# Side-chain swaps in a minibinder against an HNH endonuclease domain-containing protein

The starting design was a 78-residue minibinder that laid one helix and one strand against an HNH endonuclease domain-containing protein from Enterobacterales. All structures and binding effects described here were computed, and only experiments could confirm them.

Target sequence: MLQNVDVVKMDYVRRSTADRNLLRKEFDNGVRKKFLKDIANNPEVVKRLDAFDRSVLAKGVVPDGYQVHHKLPLDDSGNNSFDNLVLISTRPEHAAFTTTQKHITKNLTPTGTNIVLWPKPQGIIYP

Starting design: MERRYRLRFSTKRENARALGPVITLLAESGATAYKLNFRFDEEDPGRSIIEVEFVSEDDPEAIERLRREIEREISKVD

The predicted pose of the binder on its target:
């Protein structure tokens, strides 16, 4: 279930494919692992994950049932700072966010700026 | 004058495809300061509930028209 989701106004301007791919490679090749290790002892994570899943995080690996999600998308204004990352439950939460986000971007004008409302999960672990 | 509104919609259980139309139509109406919840309907196992709270300068009659438009769009993906 999605609860207490902030919906933020965003000037959606698509990033070039080259810039997006560079950020994606940066994320895949290092930032994801560093983020996971960094949050392993965070009080919010300790509260919600058992010792086994936290040991997986400490190794820089995503625990089963979770994904790392960008709060603001790399396609546009998002970046790889830890403030823009969240460990999110794959089902139903991550699937709901991605389905919704696809709908929002589906009909946008291909050029220029589009103002949208963007659903953003809160915190470092969601829910 | 800014007013605070809360709207509630029903859709098939776990039907996340209904969320996009809600957000898109709220954005087009000029709504701001927005919170969203998407939860199971405890009284109807085949359904889920979408709740939104927002601020708008539109009057209640305009918001009722928006609500009906949102329900129409949800029905297309329900």
């Amino acid at each position: 279930m999605l609860q207490n989701v902030d919906v933020v106004k965003m000037d959606y301007v698509r990033r070039s494919t080259a810039d997006r791919n560079l950020l994606r490679k940066e994320f895949d090749n290092g930032v994801r692992k560093k983020f996971l290790k960094d949050i392993a002892n965070n009080p919010e994570v300790v509260k919600r994950l058992d010792a086994f899943d936290r040991s997986v995080l400490a190794k820089g690996v995503v625990p089963d049932g979770y994904q790392v999600h960008h709060k603001l998308p790399l396609d546009d204004s998002g970046n790889n700072s830890f403030d823009n990352l969240v460990l999110i439950s794959t089902r139903p939460e991550h699937a709901a966010f991605t389905t919704t986000q696809k709908h929002i971007t589906k009909n946008l004008t291909p050029t220029g700026t589009n103002i949208v409302l963007w659903p953003k999960p809160q915190g470092i672990i969601y829910p | 004058m800014e007013r605070r509104y809360r709207l509630r919609f029903s859709t098939k259980r776990e039907n996340a495809r209904a969320l996009g139309p809600v957000i898109t139509l709220l954005a087009e109406s000029g709504a701001t300061a927005y919170k969203l919840n998407f939860r199971f309907d405890e009284e109807d196992p085949g359904r889920s509930i979408i709740e939104v709270e927002f601020v708008s300068e539109d009057d209640p009659e305009a918001i009722e028209r928006l609500r009906r438009e949102i329900e129409r769009e949800i029905s297309k993906v329900d």

The binder's second strand ran beside the target's N-terminal segment, with Y34, L36 and F38 forming backbone hydrogen bonds to target V7, V5 and L2, respectively. Binder K35 met target N4 and D6, N37 hydrogen-bonded to the backbone of N4, and F40 rested on target M1.

The binder's first helix covered a neighboring surface. Its A16, L19 and P21 lay against the target's helical residues A96, T99, T100 and H103. Farther along, binder I23 contacted target I104, L117 and P119, and binder A27 also touched L117.

## Design 1: L19Y

The L19Y variant was predicted to lose affinity relative to the starting design. Leucine on the binder's helix had rested against target T100, whereas the tyrosine variant could not be placed reliably on the target. A large, rigid ring may have fitted poorly between the helices. Leucine was kept.

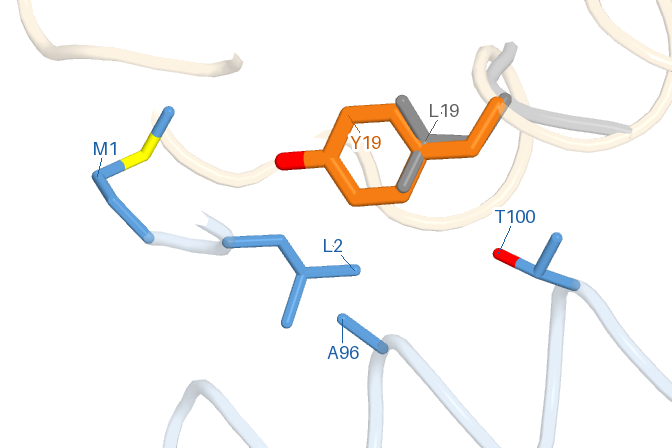
L19Y is shown with the old side chain in gray, the new one in orange, and target M1, L2, A96 and T100 in blue. In every panel, a dashed line is a polar contact in that particular model; a bond that most other predictions lack is treated as absent in the text.

## Design 2: T24Y

T24Y was computed to be unfavorable for binding. The helical threonine had only grazed target H103 and I104, and with tyrosine the binder's position became uncertain. A light contact need not imply spare room, and the ring may have exceeded the space available. The swap was dropped.

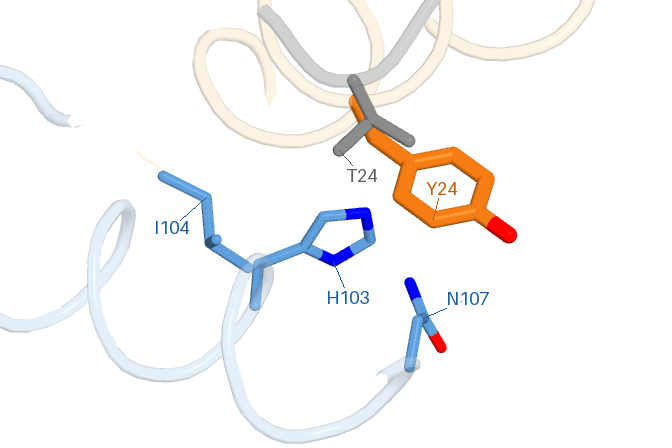
T24Y is shown beside target H103, I104 and N107.

## Design 3: F40I

The predicted consequence of F40I was roughly preserved binding. Phenylalanine had leaned on target M1, while isoleucine found no lasting partner. Elsewhere on the strand, binder Y34 lost its backbone hydrogen bond and packing with target V7, and binder A33 gained contact with that valine. The ring at position 40 thus seemed dispensable, but the starting design remained the best design so far.

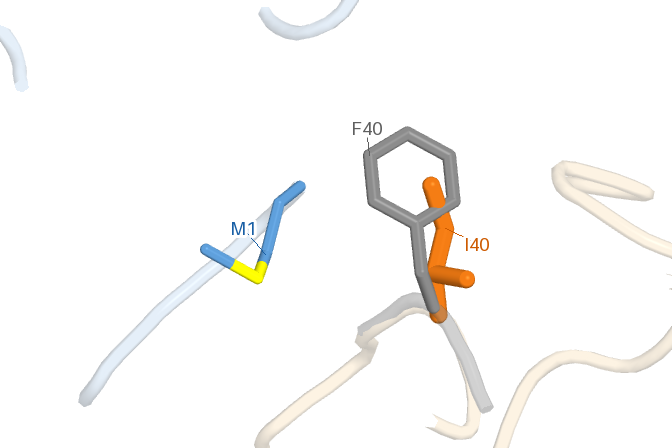
F40I is shown beside target M1.

## Design 4: L19H

With L19H, modelled affinity diminished versus the best design so far. Leucine's contact with target T100 gave way to a complex with no dependable arrangement. Histidine, like tyrosine, brings a flat ring with polar atoms, which probably matched the threonine's methyl group less well than leucine did. The swap was not kept.

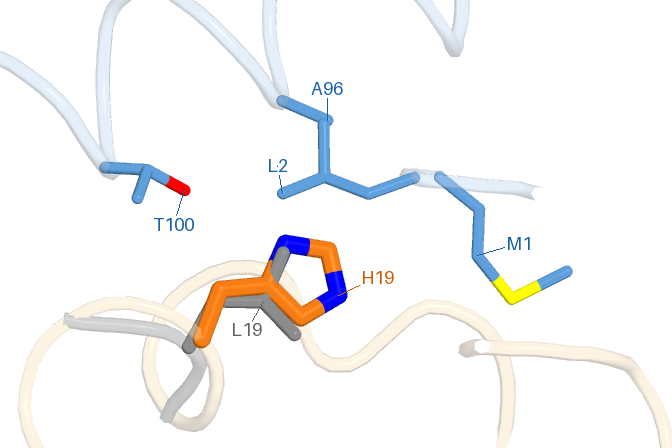
L19H appears among target M1, L2, A96 and T100.

## Design 5: G20Q

The G20Q variant was expected to lose affinity for the target. Glycine on the binder's helix had lightly brushed target T100 and H103, and the glutamine variant had no well-defined placement. Having no side chain, glycine may have let the helices approach more closely than glutamine could. It stayed in the sequence.

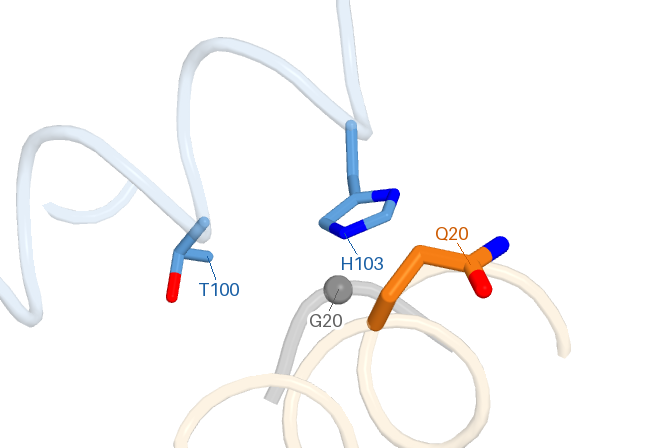
G20Q is shown with target T100 and H103.

## Design 6: F38S

F38S was about neutral for predicted binding. Serine retained phenylalanine's backbone hydrogen bond and packing with target L2 and also touched target M1. Binder L19 gained contact with M1 and L2, and binder N37 with target Q3, while binder F40 left M1.

Strand pairing uses main-chain atoms, which may explain why so different a side chain was tolerated. With no clear gain, the swap was not carried forward.

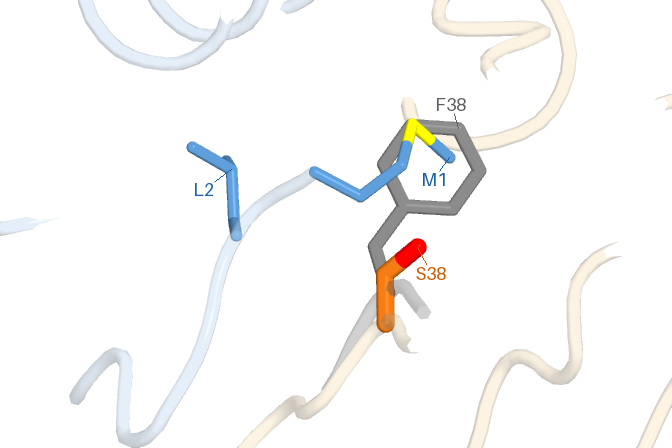
F38S is shown beside target M1 and L2.

## Design 7: L36K

The computed consequence of L36K was weakened binding. Leucine had both paired its backbone with target V5 and nestled against it, whereas lysine gave no trustworthy complex. A charged group was probably costly to bury beside the nonpolar valine, so leucine remained.

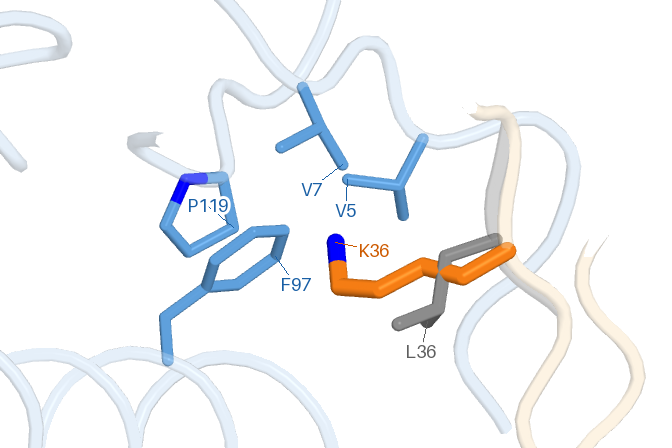
L36K, laid onto the earlier design's pose, is shown with target V5, V7, F97 and P119.

## Design 8: G20H

G20H left predicted affinity below that of the best design so far. Glycine had sat just within reach of target T100 and H103, but with histidine the binder's placement was unresolved. Both a flexible amide and a ring had now fared worse here, suggesting a shortage of space. Glycine was retained.

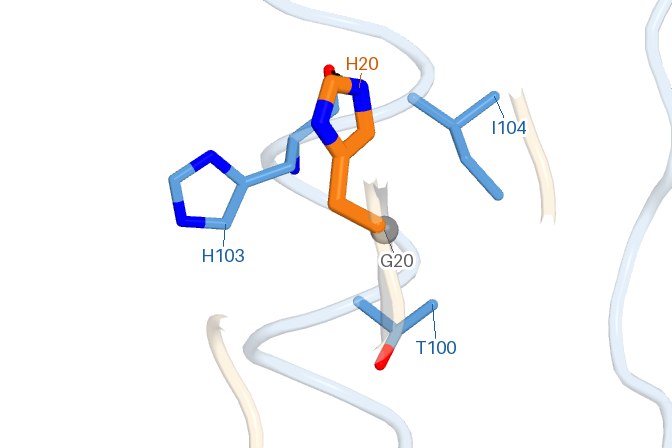
G20H appears with target T100, H103 and I104.

## Design 9: L19P

The L19P variant was predicted to bind more weakly and was set aside. No reliable interface emerged once the leucine against target T100 was gone. Proline lacks a backbone amide hydrogen and may have distorted the helix. Like tyrosine and histidine, it also could not reproduce leucine's branched, nonpolar shape.

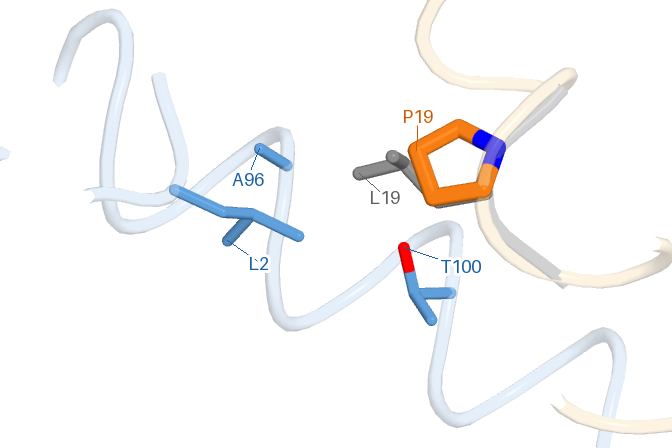
L19P is shown near target L2, A96 and T100.

## Design 10: K35A

K35A was strongly favorable for predicted binding and gave the new best design so far. Lysine had hydrogen-bonded to target N4, lain against it and formed a salt bridge with target D6, while alanine merely skimmed target V5 and V7. Nearby, binder T32 gained a hydrogen bond to target K9, and binder A33 replaced Y34 in packing against V7. Binder A16 lost contact with target T99.

An exposed salt bridge often repays little of the cost of shedding water and immobilizing a long side chain. Removing lysine may also have let the strand settle more favorably.

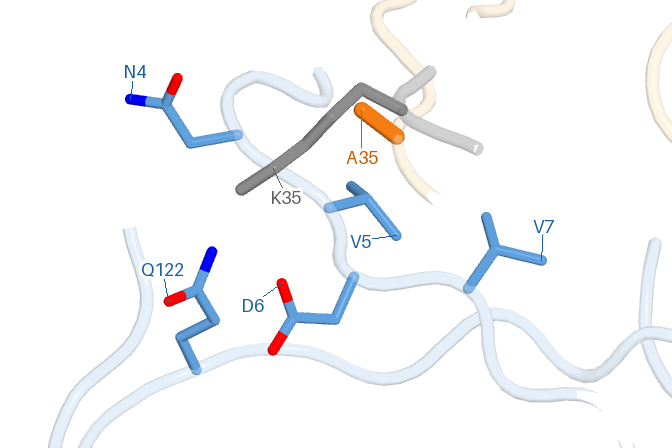
K35A is shown with target N4, V5, D6, V7 and Q122.

## Design 11: R17E

The expected consequence of R17E, added to the K35A design, was greatly weakened binding. The helical arginine had made only glancing contact with target T99, and the glutamate variant could not be positioned with confidence. The charge reversal may have mattered, but that faint contact did not explain so large a loss. Arginine was kept.

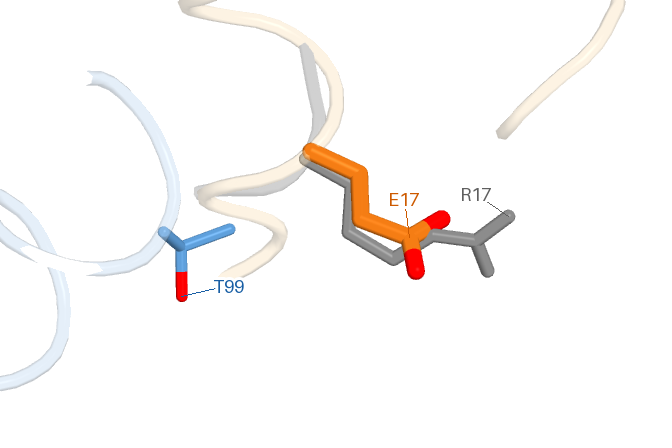
R17E is shown beside target T99.

## Design 12: L19Q

With L19Q, computed affinity fell far below that of the best design so far. Leucine had lain against target T100, while glutamine yielded no credible bound arrangement. Glutamine is near leucine in size and comfortable in helices, so the result pointed to a need for nonpolar character as well as fit. Leucine again stayed.

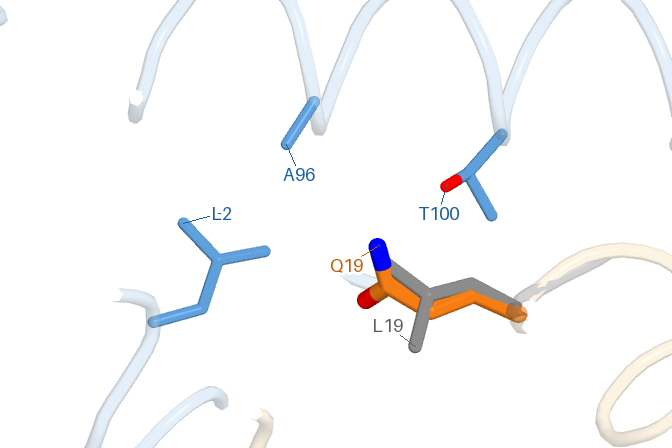
L19Q, overlaid on the earlier design's pose, appears with target L2, A96 and T100.

## Design 13: A33L

The A33L variant was predicted to lose much of its affinity. Alanine on the binder's strand had fitted against target V7, but leucine left the complex poorly defined. Both side chains are nonpolar, so excess bulk was the likelier problem. The swap was discarded.

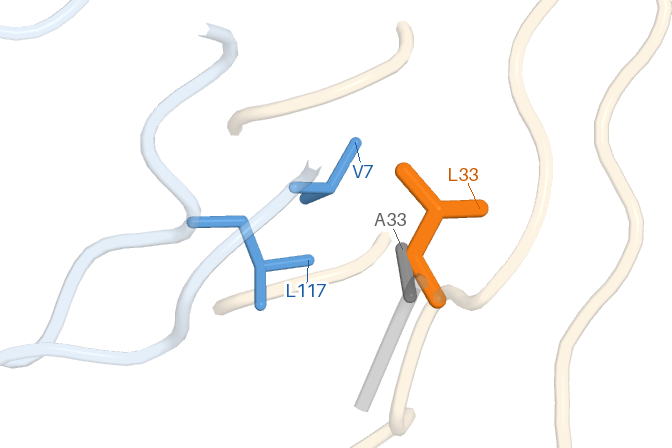
A33L is shown with target V7 and L117.

## Design 14: R39V

R39V was computed to be highly favorable for binding and joined K35A in the best design so far. Arginine had scarcely reached target M1, whereas valine sat against target Q3. Farther away, binder T24 gained packing with target H103 and I104, and the backbone of binder G30 hydrogen-bonded to target K9.

Valine branches at its beta carbon and favors extended strands. It may have steadied the pairing strand, which would fit with contacts changing far from the swap.

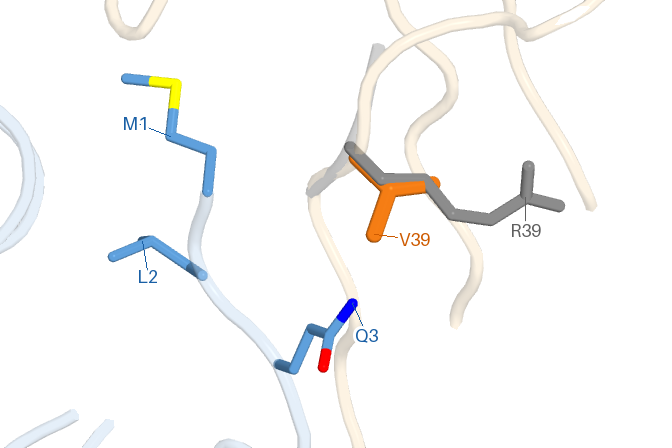
R39V is shown beside target M1, L2 and Q3.

## Design 15: A35K

The modelled consequence of A35K was sharply weakened binding. Where alanine had only brushed target V5 and V7, lysine restored the salt bridge to target D6. Binder I23 gained contact with target P119, but binder T24 lost its packing on target H103 and I104, and binder A27 drew away from target V116.

Alanine had now outperformed lysine with either arginine or valine at position 39, and it was retained. The salt bridge apparently came at the expense of fit elsewhere.

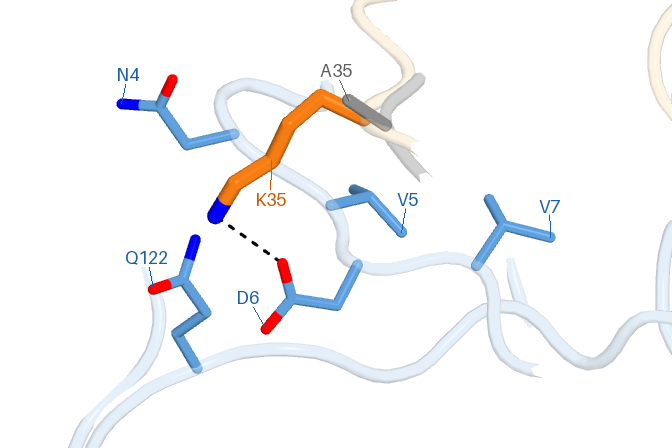
A35K appears with target N4, V5, D6, V7 and Q122.

## Design 16: L26N

After L26N, predicted affinity was greatly diminished versus the best design so far. Leucine had made marginal contact with target L117, and the asparagine variant had no dependable placement. Asparagine is polar and a poor helix former, so the damage may have been to the binder's own fold. Leucine was kept.

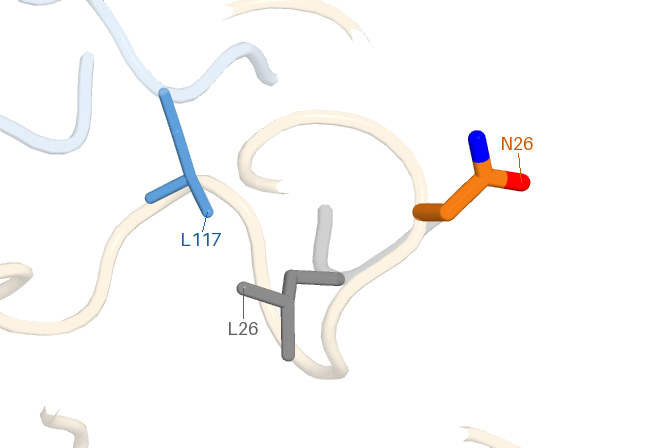
L26N, laid onto the earlier design's pose, is shown near target L117.

## Design 17: Y34I

The Y34I variant was expected to bind far more weakly and was dropped. Tyrosine had shared a backbone hydrogen bond with target V7, while isoleucine left the binding arrangement uncertain. Isoleucine can form the same bond, so this contact did not explain the result. The ring may have helped support the binder's strand.

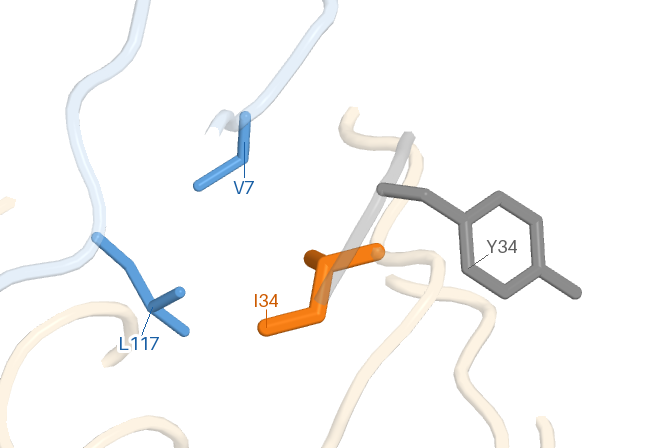
Y34I is shown with target V7 and L117.

## Design 18: I23L

I23L was favorable for predicted binding and was carried forward. Isoleucine had contacted target I104 and L117, and leucine kept both while reaching target V7 and P119. Binder A33 also gained contact with L117, although binder T24 lost its packing against target H103 and I104.

Leucine branches farther from the backbone and suits helices better than isoleucine. That shape probably covered the hydrophobic patch more fully without adding bulk.

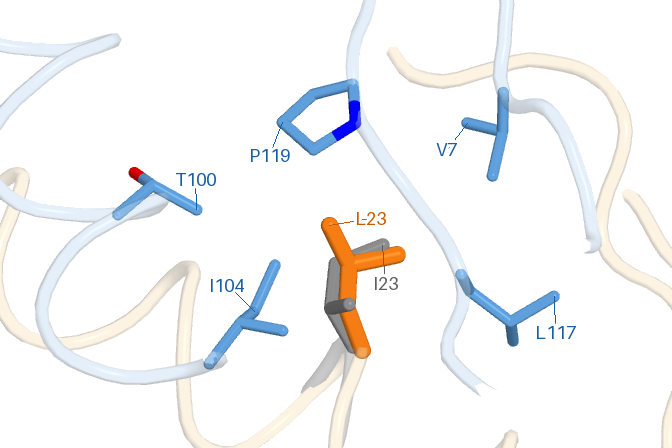
I23L is shown among target V7, T100, I104, L117 and P119.

## What this target wants from a binder

The best design overall combined I23L, K35A and R39V. It was predicted to bind far better than the starting design, with a confidently modelled interface.

Final design: MERRYRLRFSTKRENARALGPVLTLLAESGATAYALNFVFDEEDPGRSIIEVEFVSEDDPEAIERLRREIEREISKVD

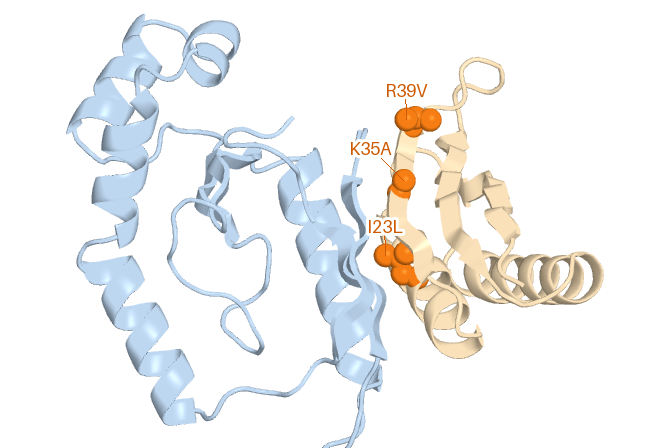
The whole final complex is shown with the target in pale blue, the binder in pale orange, and side chains that differ from the start as orange spheres.

The predictions favored a binder strand paired through positions 34, 36 and 38 with target V7, V5 and L2. Along it they preferred alanine at 33 and 35, tyrosine at 34, nonpolar leucine at 36 and strand-forming valine at 39. The phenylalanines at 38 and 40 could each be replaced with little effect. Hydrogen bonds from binder G30 and T32 to target K9, and from binder T24 to target H103, added polar contacts to the final interface.

On the binder's helix, the predictions favored leucine at 19 against target T100, glycine at 20, and leucine at 23 over target V7, I104, L117 and P119. They disfavored the bulkier side chains tried at binder positions 20, 24 and 33, polar replacements at 19 and 26, proline at 19, glutamate at 17 and isoleucine at 34. They also disfavored lysine at 36 and at 35, even though the latter offered a salt bridge.